Client: A tyrosine lies among asparagines on the helical face of my target, a bacterial GDSL-like lipase acylhydrolase. I have a 68-residue minibinder for that face.

Target: MTKVVLFGDSLTAGVFNGHPTGIFTRLLEDKFPDVQFINRGLPGDQTRNACKRLRSDVLSETPDLVVIFFGTNDVSSQEVFLANYHNNLAYMLTSIKPNKCILITPGISGPTRQNLRPLEKMEQYAEETLAVAQEFEIPALDWYDHCKDQAPTKLLQADDLHYSEAAYQQLVEQLEPLLAKKLTNLN

Starting binder: EEKETRDLKSALLMMVRILRRMFPGDAVLDELERQVQRDDNTYADLEDLNHDLHEVGGARIDEARRAA

In silico complex, binder last:
């Protein structure tokens, strides 16, 4: 059975009301019932700390593909600048093998979170994610671009950070063709 | 396999080139590039170099941040 690891933070974990729900995994399983999805979303995580768990949480699973989705907490972190984010993503890709990876850019933040996560910086980190993907010649979902013109209340919970069910449906719809192409190329 | 080793080597050379642009003339990064380029690297050797490059790159970025 093809194994796909979902590597990320609370947005990967599918946090609602402070609890990981697995909604991202469930919606992907509905689209790809013959794929084993392993969720490695860790609430609060950013790429510096994510690199430290790469072997235990990702490589140990010997996955066929890895979907990498970070940035939202990197933007707000005082320990991760843009160059660190770039360097950390590159390390993940080289450690996993680039041809097994898909990147997802950070999306948007809501108004009450924009002091630490201004949209300009969310966009900057999205652009950096795309630059890394281009350098390693791998697919990436420009999730920021998909989200940027939508109302935050459509995509975000009341905490202006975690995603609504509608946002996860959109995320899976946008990710589906990239993932399908990779899955086809495995055979 | 030889393909996997060549692919990892190419990826590491890309990483070190990026870091050398950020930190031109850095002797440690220069030496790491020479080590990655060696024709006798095994896959395991390149994994070790990947870890070393990430640690050195991270340290250089952190130093530059603190100096700013």
């Amino acid at each position: 059975m093809t194994k796909v690891v979902l590597f990320g933070d609370s947005l990967t974990a599918g946090v609602f009301n402070g609890h990981p729900t697995g909604i991202f995994t469930r919606l992907l399983e509905d689209k790809f019932p013959d794929v084993q999805f392993i969720n490695r979303g860790l609430p609060g995580d950013q790429t510096r700390n994510a690199c430290k768990r790469l072997r235990s949480d990702v490589l140990s699973e010997t996955p066929d593909l890895v979907v990498i989705f970070f940035g939202t907490n990197d933007v707000s972190s005082q320990e991760v600048f843009l160059a660190n984010y770039h360097n950390n993503l590159a390390y993940m890709l080289t450690s996993i093998k680039p041809n097994k990876c898909i990147l997802i850019t950070p999306g948007i933040s809501g108004p009450t979170r924009q002091n630490l996560r201004p949209l300009e910086k969310m966009e900057q980190y999205a652009e950096e994610t795309l630059a890394v993907a281009q350098e390693f010649e791998i697919p990436a979902l420009d999730w920021y671009d998909h989200c940027k013109d939508q109302a935050p209340t459509k995509l975000l919970q009341a905490d202006d950070l975690h995603y609504s069910e509608a946002a996860y449906q959109q995320l899976v719809e946008q990710l589906e063709p990239l993932l399908a192409k990779k899955l086809t190329n495995l055979n | 396999e030889e393909k996997e080793t060549r692919d990892l080597k190419s990826a590491l050379l890309m990483m070190v080139r990026i870091l050398r642009r950020m930190f031109p003339g850095d002797a440690v990064l220069d030496e790491l590039e020479r080590q990655v380029q060696r024709d006798d690297n095994t896959y395991a050797d390149l994994e070790d170099l990947n870890h070393d490059l990430h640690e050195v790159g991270g340290a250089r970025i952190d130093e530059a941040r603190r100096a700013a």

Consultant: That is the target's Tyr91, on a surface met by the binder's first and third helices. All structures and binding changes here are computed predictions, not measurements. Each variant is compared with the reference, the best design so far.

Client: The binder's His54, in helix 3, rests against the target's Cys51 and Tyr91 and hydrogen-bonds to Asn88. Would H54T make binding worse or better?

Consultant: Worse, by prediction, and the variant has no reliable bound position. Threonine is probably too short to replace a ring that supplies both packing and a hydrogen bond.

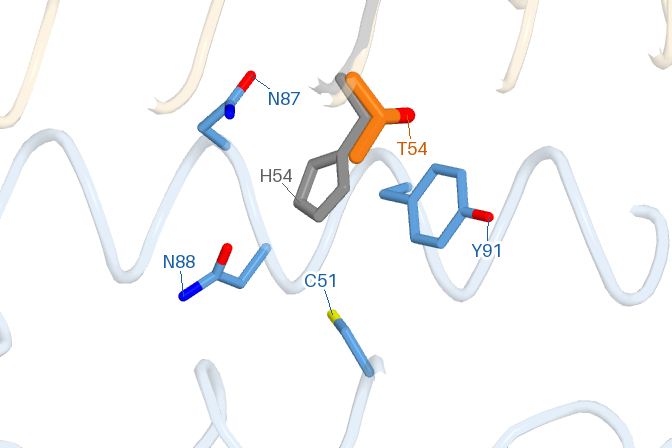
H54T overlaid on the reference pose, with the old side chain gray, the new one orange, and target Cys51, Asn87, Asn88 and Tyr91 blue. The close-ups each come from a single predicted structure, whose polar contacts are dashed; the discussion ignores those that don't recur across predictions.

Client: The binder's Asp62, further along that helix, forms a salt bridge with target Arg48 and a hydrogen bond with Asn84. Is the D62Y variant predicted to be the better binder?

Consultant: No, predicted comparable. Tyrosine gives up both polar links and leans on the target's Phe81, so aromatic packing may offset the loss.

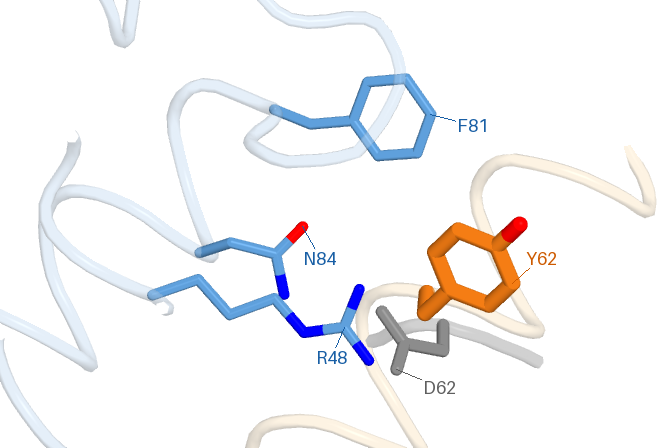
D62Y with target Arg48, Phe81 and Asn84.

Client: Is D62P, replacing that same partner of target Arg48 and Asn84, bad news for binding?

Consultant: Yes, the prediction is unfavorable, with no trustworthy pose. Since tyrosine is tolerated, losing the salt bridge is unlikely to be the whole cause. Proline lacks a backbone amide hydrogen and probably disrupts helix 3.

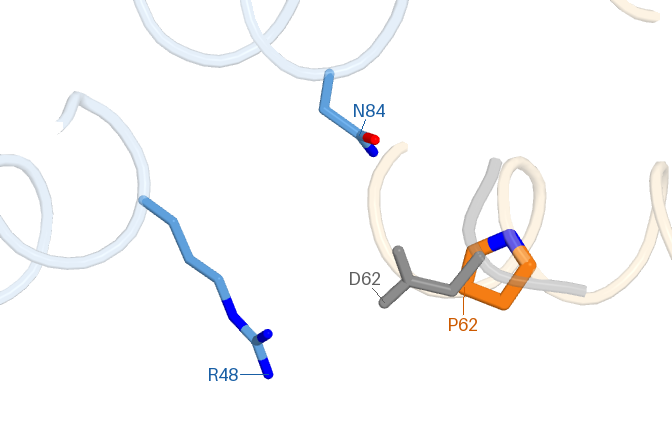
D62P with target Arg48 and Asn84.

Client: Early in helix 1, the binder's Glu4 pairs with the charge of target Lys97. Does E4W do anything to binding at all?

Consultant: Not really, it's modelled as neutral. Tryptophan lies against the target's Lys97 and Lys100, whose long carbon chains may offer enough packing to replace the salt bridge.

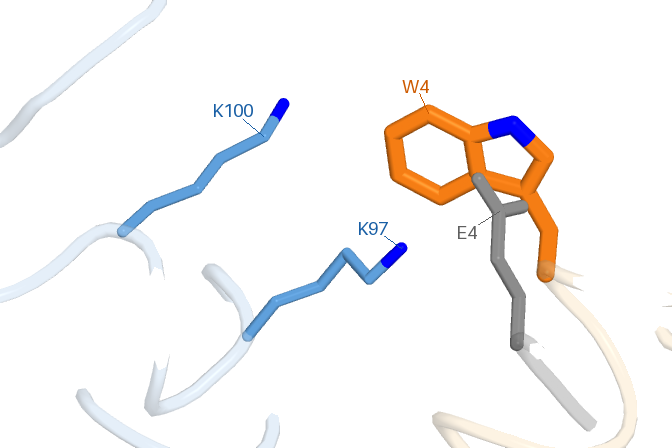
E4W with target Lys97 and Lys100.

Client: The binder's Gly57, in helix 3, only grazes target Asn87. Assume G57L is introduced. Is binding predicted to drop?

Consultant: Yes, predicted to drop. No dependable pose emerges to show why, but the helix may run too close to the target here to admit a leucine.

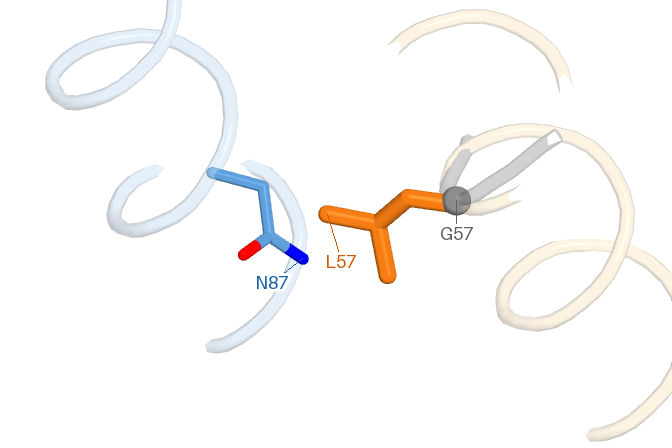
G57L with target Asn87.

Client: G57H puts a polar ring at that same spot near target Asn87. Would this variant bind more weakly than the reference, or more strongly?

Consultant: More weakly, the prediction says, and its placement is again uncertain. A greasy side chain and a polar one both do worse than glycine, which suggests a lack of room.

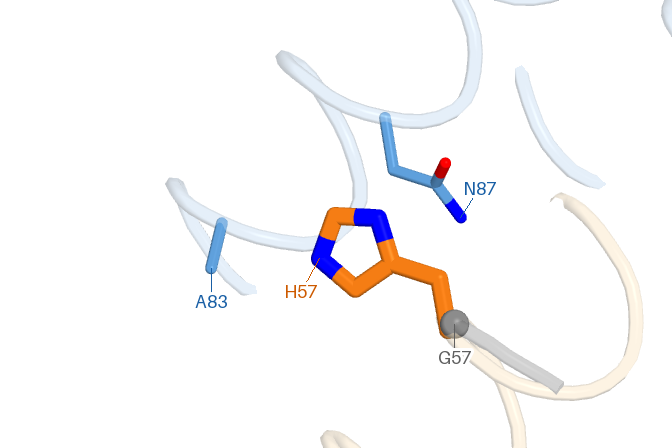
G57H with target Ala83 and Asn87.

Client: The binder's Met22, in helix 1, just brushes target Ala83. Hypothetically, would M22E make binding worse or better?

Consultant: Neither, as modelled. Glutamate finds no lasting contact with the target, so this position seems peripheral.

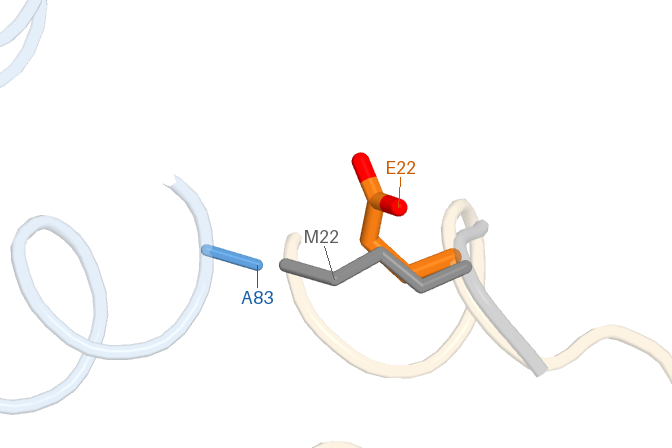
M22E with target Ala83.

Client: In the same helix, the binder's Leu12 sits against target Thr94. Is the L12M variant predicted to bind better?

Consultant: No, predicted about equal. Methionine only skims that threonine, which suggests that close packing from this position contributes little.

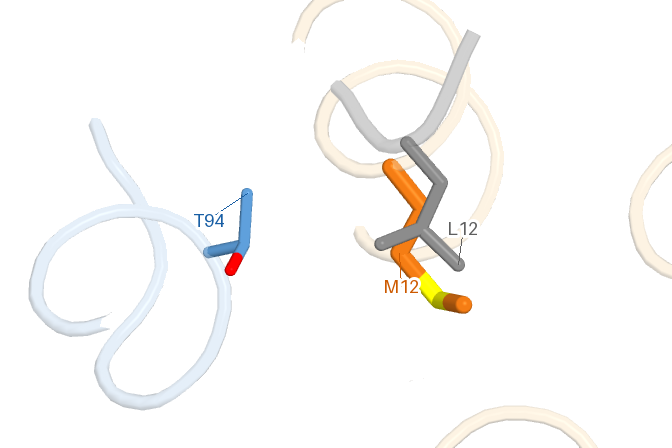
L12M with target Thr94.

Client: Back at the binder's His54, with its contacts to target Cys51, Tyr91 and Asn88, is H54A bad news?

Consultant: Yes, binding is expected to suffer, and no convincing pose forms. Alanine suits a helix well, so this result and the threonine one together point to the missing histidine contacts. The starting design is still the reference.

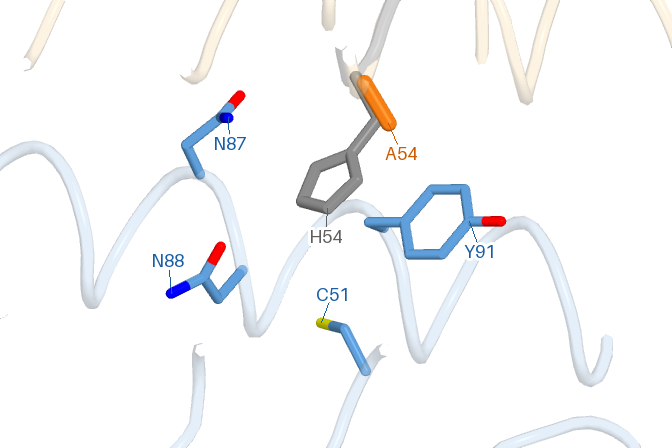
H54A overlaid on the reference pose, with target Cys51, Asn87, Asn88 and Tyr91.

Client: The binder's Gly58, in helix 3, makes only faint contact with target Asn84 and Asn87. Does G58N do anything to binding?

Consultant: Yes, it greatly strengthens predicted binding, and this variant becomes the reference. The new asparagine hydrogen-bonds to the target's Asn84, Asn87 and Asn88. An amide can both donate and accept hydrogen bonds, which probably makes it a good match for this cluster of amides. Elsewhere, the backbone of binder His54 gains a hydrogen bond to target Asn87, and binder Glu4 settles against target Lys97.

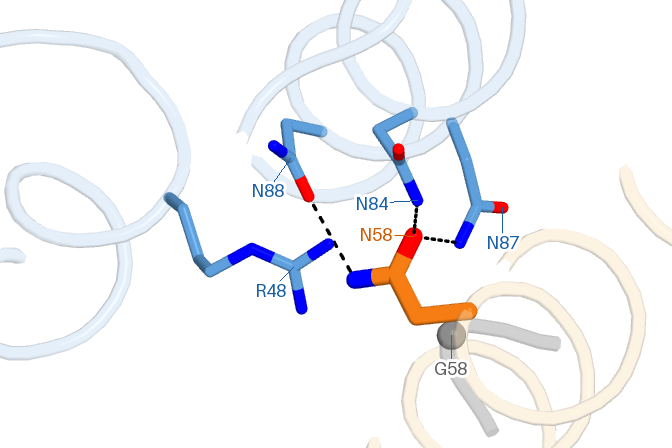
G58N with target Arg48, Asn84, Asn87 and Asn88.

Client: In this reference, the binder's Met15, in helix 1, lies on target Ala90 and Tyr91. With M15R, is binding predicted to drop?

Consultant: No, it's predicted to rise, and the mutation is carried forward. Arginine keeps both contacts, reaches the target's Thr94 and Phe136, and hydrogen-bonds to Thr94. Its long stem likely stands in for methionine while its tip adds polar bonding.

The neighbors adjust. Binder Asn50 trades its hydrogen bond to target Thr94 for packing, while binder Leu8 and Ile18 lose contact with target Thr94 and Glu135, respectively.

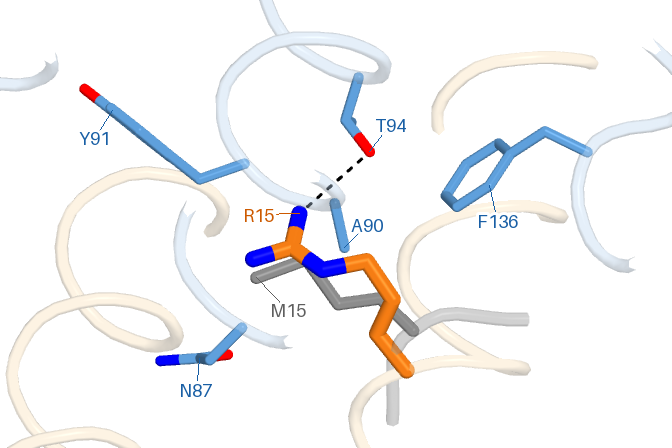
M15R with target Asn87, Ala90, Tyr91, Thr94 and Phe136.

Client: Near the end of helix 3, the binder's Arg65 rests on target Phe81. Would the R65E variant bind more weakly than the reference, or more strongly?

Consultant: More strongly, by prediction, so it becomes the reference. Glutamate still rests on Phe81. Binder Leu8 regains contact with target Thr94, and binder Asn50 returns from packing to hydrogen-bonding there. The local contacts don't explain the gain, though reversing the charge might suit the surroundings better.

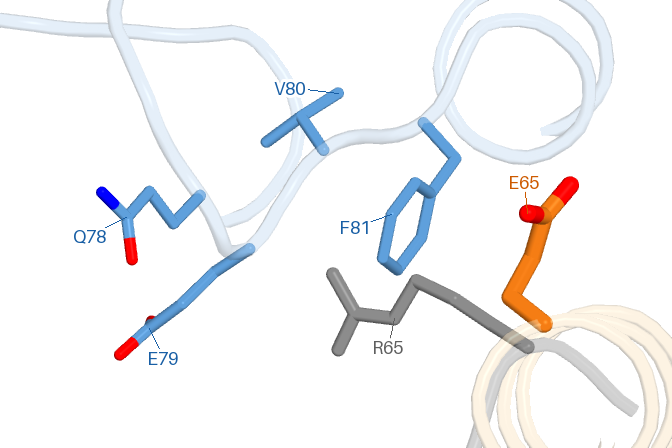
R65E with target Gln78, Glu79, Val80 and Phe81.

Client: One turn back, the binder's Ile61 nestles against target Ala83, Asn84 and Asn87. Would I61M make binding worse or better?

Consultant: Neither is expected, so isoleucine stays. Methionine covers the same residues, and either hydrophobic side chain seems adequate. Meanwhile, binder Arg15 gains a hydrogen bond to target Asn87 and a salt bridge with Glu135, but loses its Tyr91 packing and Thr94 hydrogen bond.

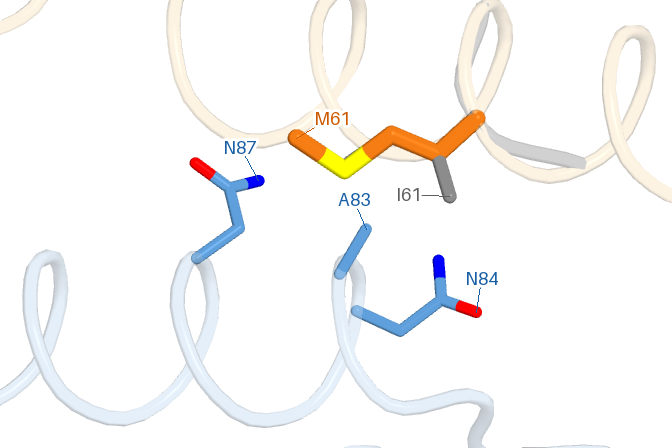
I61M with target Ala83, Asn84 and Asn87.

Client: The binder's Ala11, in helix 1, now hardly reaches target Thr94 and Phe136. Is the A11L variant predicted to be the better binder?

Consultant: Yes, predicted better, and it takes over as the reference. Leucine fits against the target's Thr94, Pro98 and Phe136, probably filling a largely nonpolar hollow that alanine leaves open. Binder Arg15 also gains a hydrogen bond to target Asn87, and binder Glu47 a salt bridge with target Arg55.

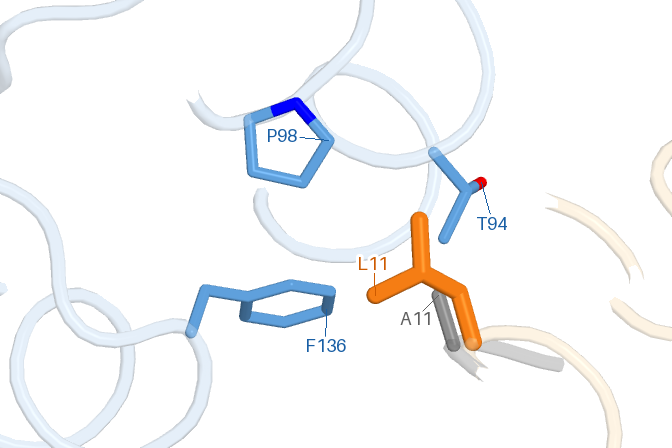
A11L with target Thr94, Pro98 and Phe136.

Client: A turn further on, the binder's Met14 lies across target Glu135 and Phe136. Does M14R change binding at all?

Consultant: Not really, it's computed as neutral, so methionine stays. Arginine hydrogen-bonds to the backbone of target Glu135 without forming a salt bridge. That bond may simply balance the lost packing.

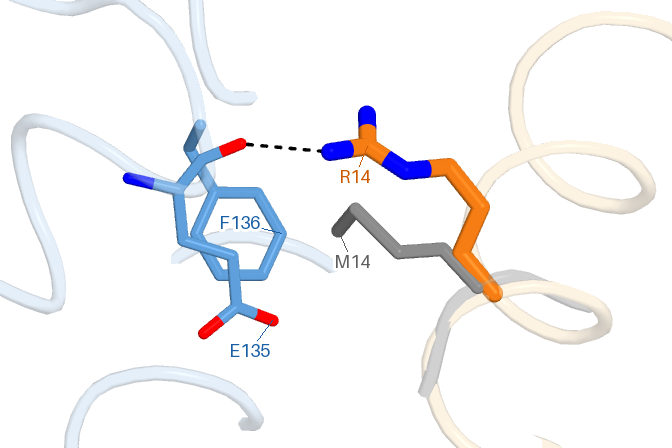
M14R with target Glu135 and Phe136.

Client: Which design comes out best overall?

Consultant: The one carrying G58N+M15R+R65E+A11L. It is predicted to bind far better than the start, and its interface is modelled with confidence.

Final binder: EEKETRDLKSLLLMRVRILRRMFPGDAVLDELERQVQRDDNTYADLEDLNHDLHEVGNARIDEAERAA

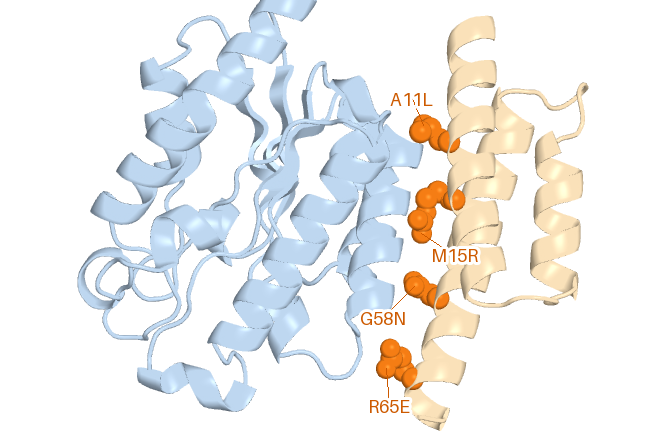
The final complex, with the target pale blue, the binder pale orange, and the side chains from G58N+M15R+R65E+A11L as orange spheres.

Client: So what does this target want from a binder?

Consultant: On the binder's helix 3, the predictions favor a polar center. That means histidine at 54, packed against target Cys51 and Tyr91 and bonded to Asn88, and asparagine at 58, bonded to target Asn84, Asn87 and Asn88. Around it they favor a hydrophobic side chain at 61 and glutamate over arginine at 65. Binder Asn50 bonds to target Thr94 and Ser95, and binder Glu47 pairs with target Arg55, though no variant tests either.

On helix 1, they favor leucine at 11 for the patch around target Pro98 and Phe136. They also favor arginine at 15, which ends up packing against target Ala90 and Phe136, bonding to Asn87 and pairing with Glu135. Binder positions 4, 12, 14 and 22 each accept the one replacement tried, and 62 accepts tyrosine, all without predicted gain.

The predictions argue against shrinking the binder's His54, putting bulk at Gly57, or placing proline at 62. Neighboring glycines deserve separate judgments: position 57 seems to need to stay small, while 58 has room for a side chain that reaches polar partners.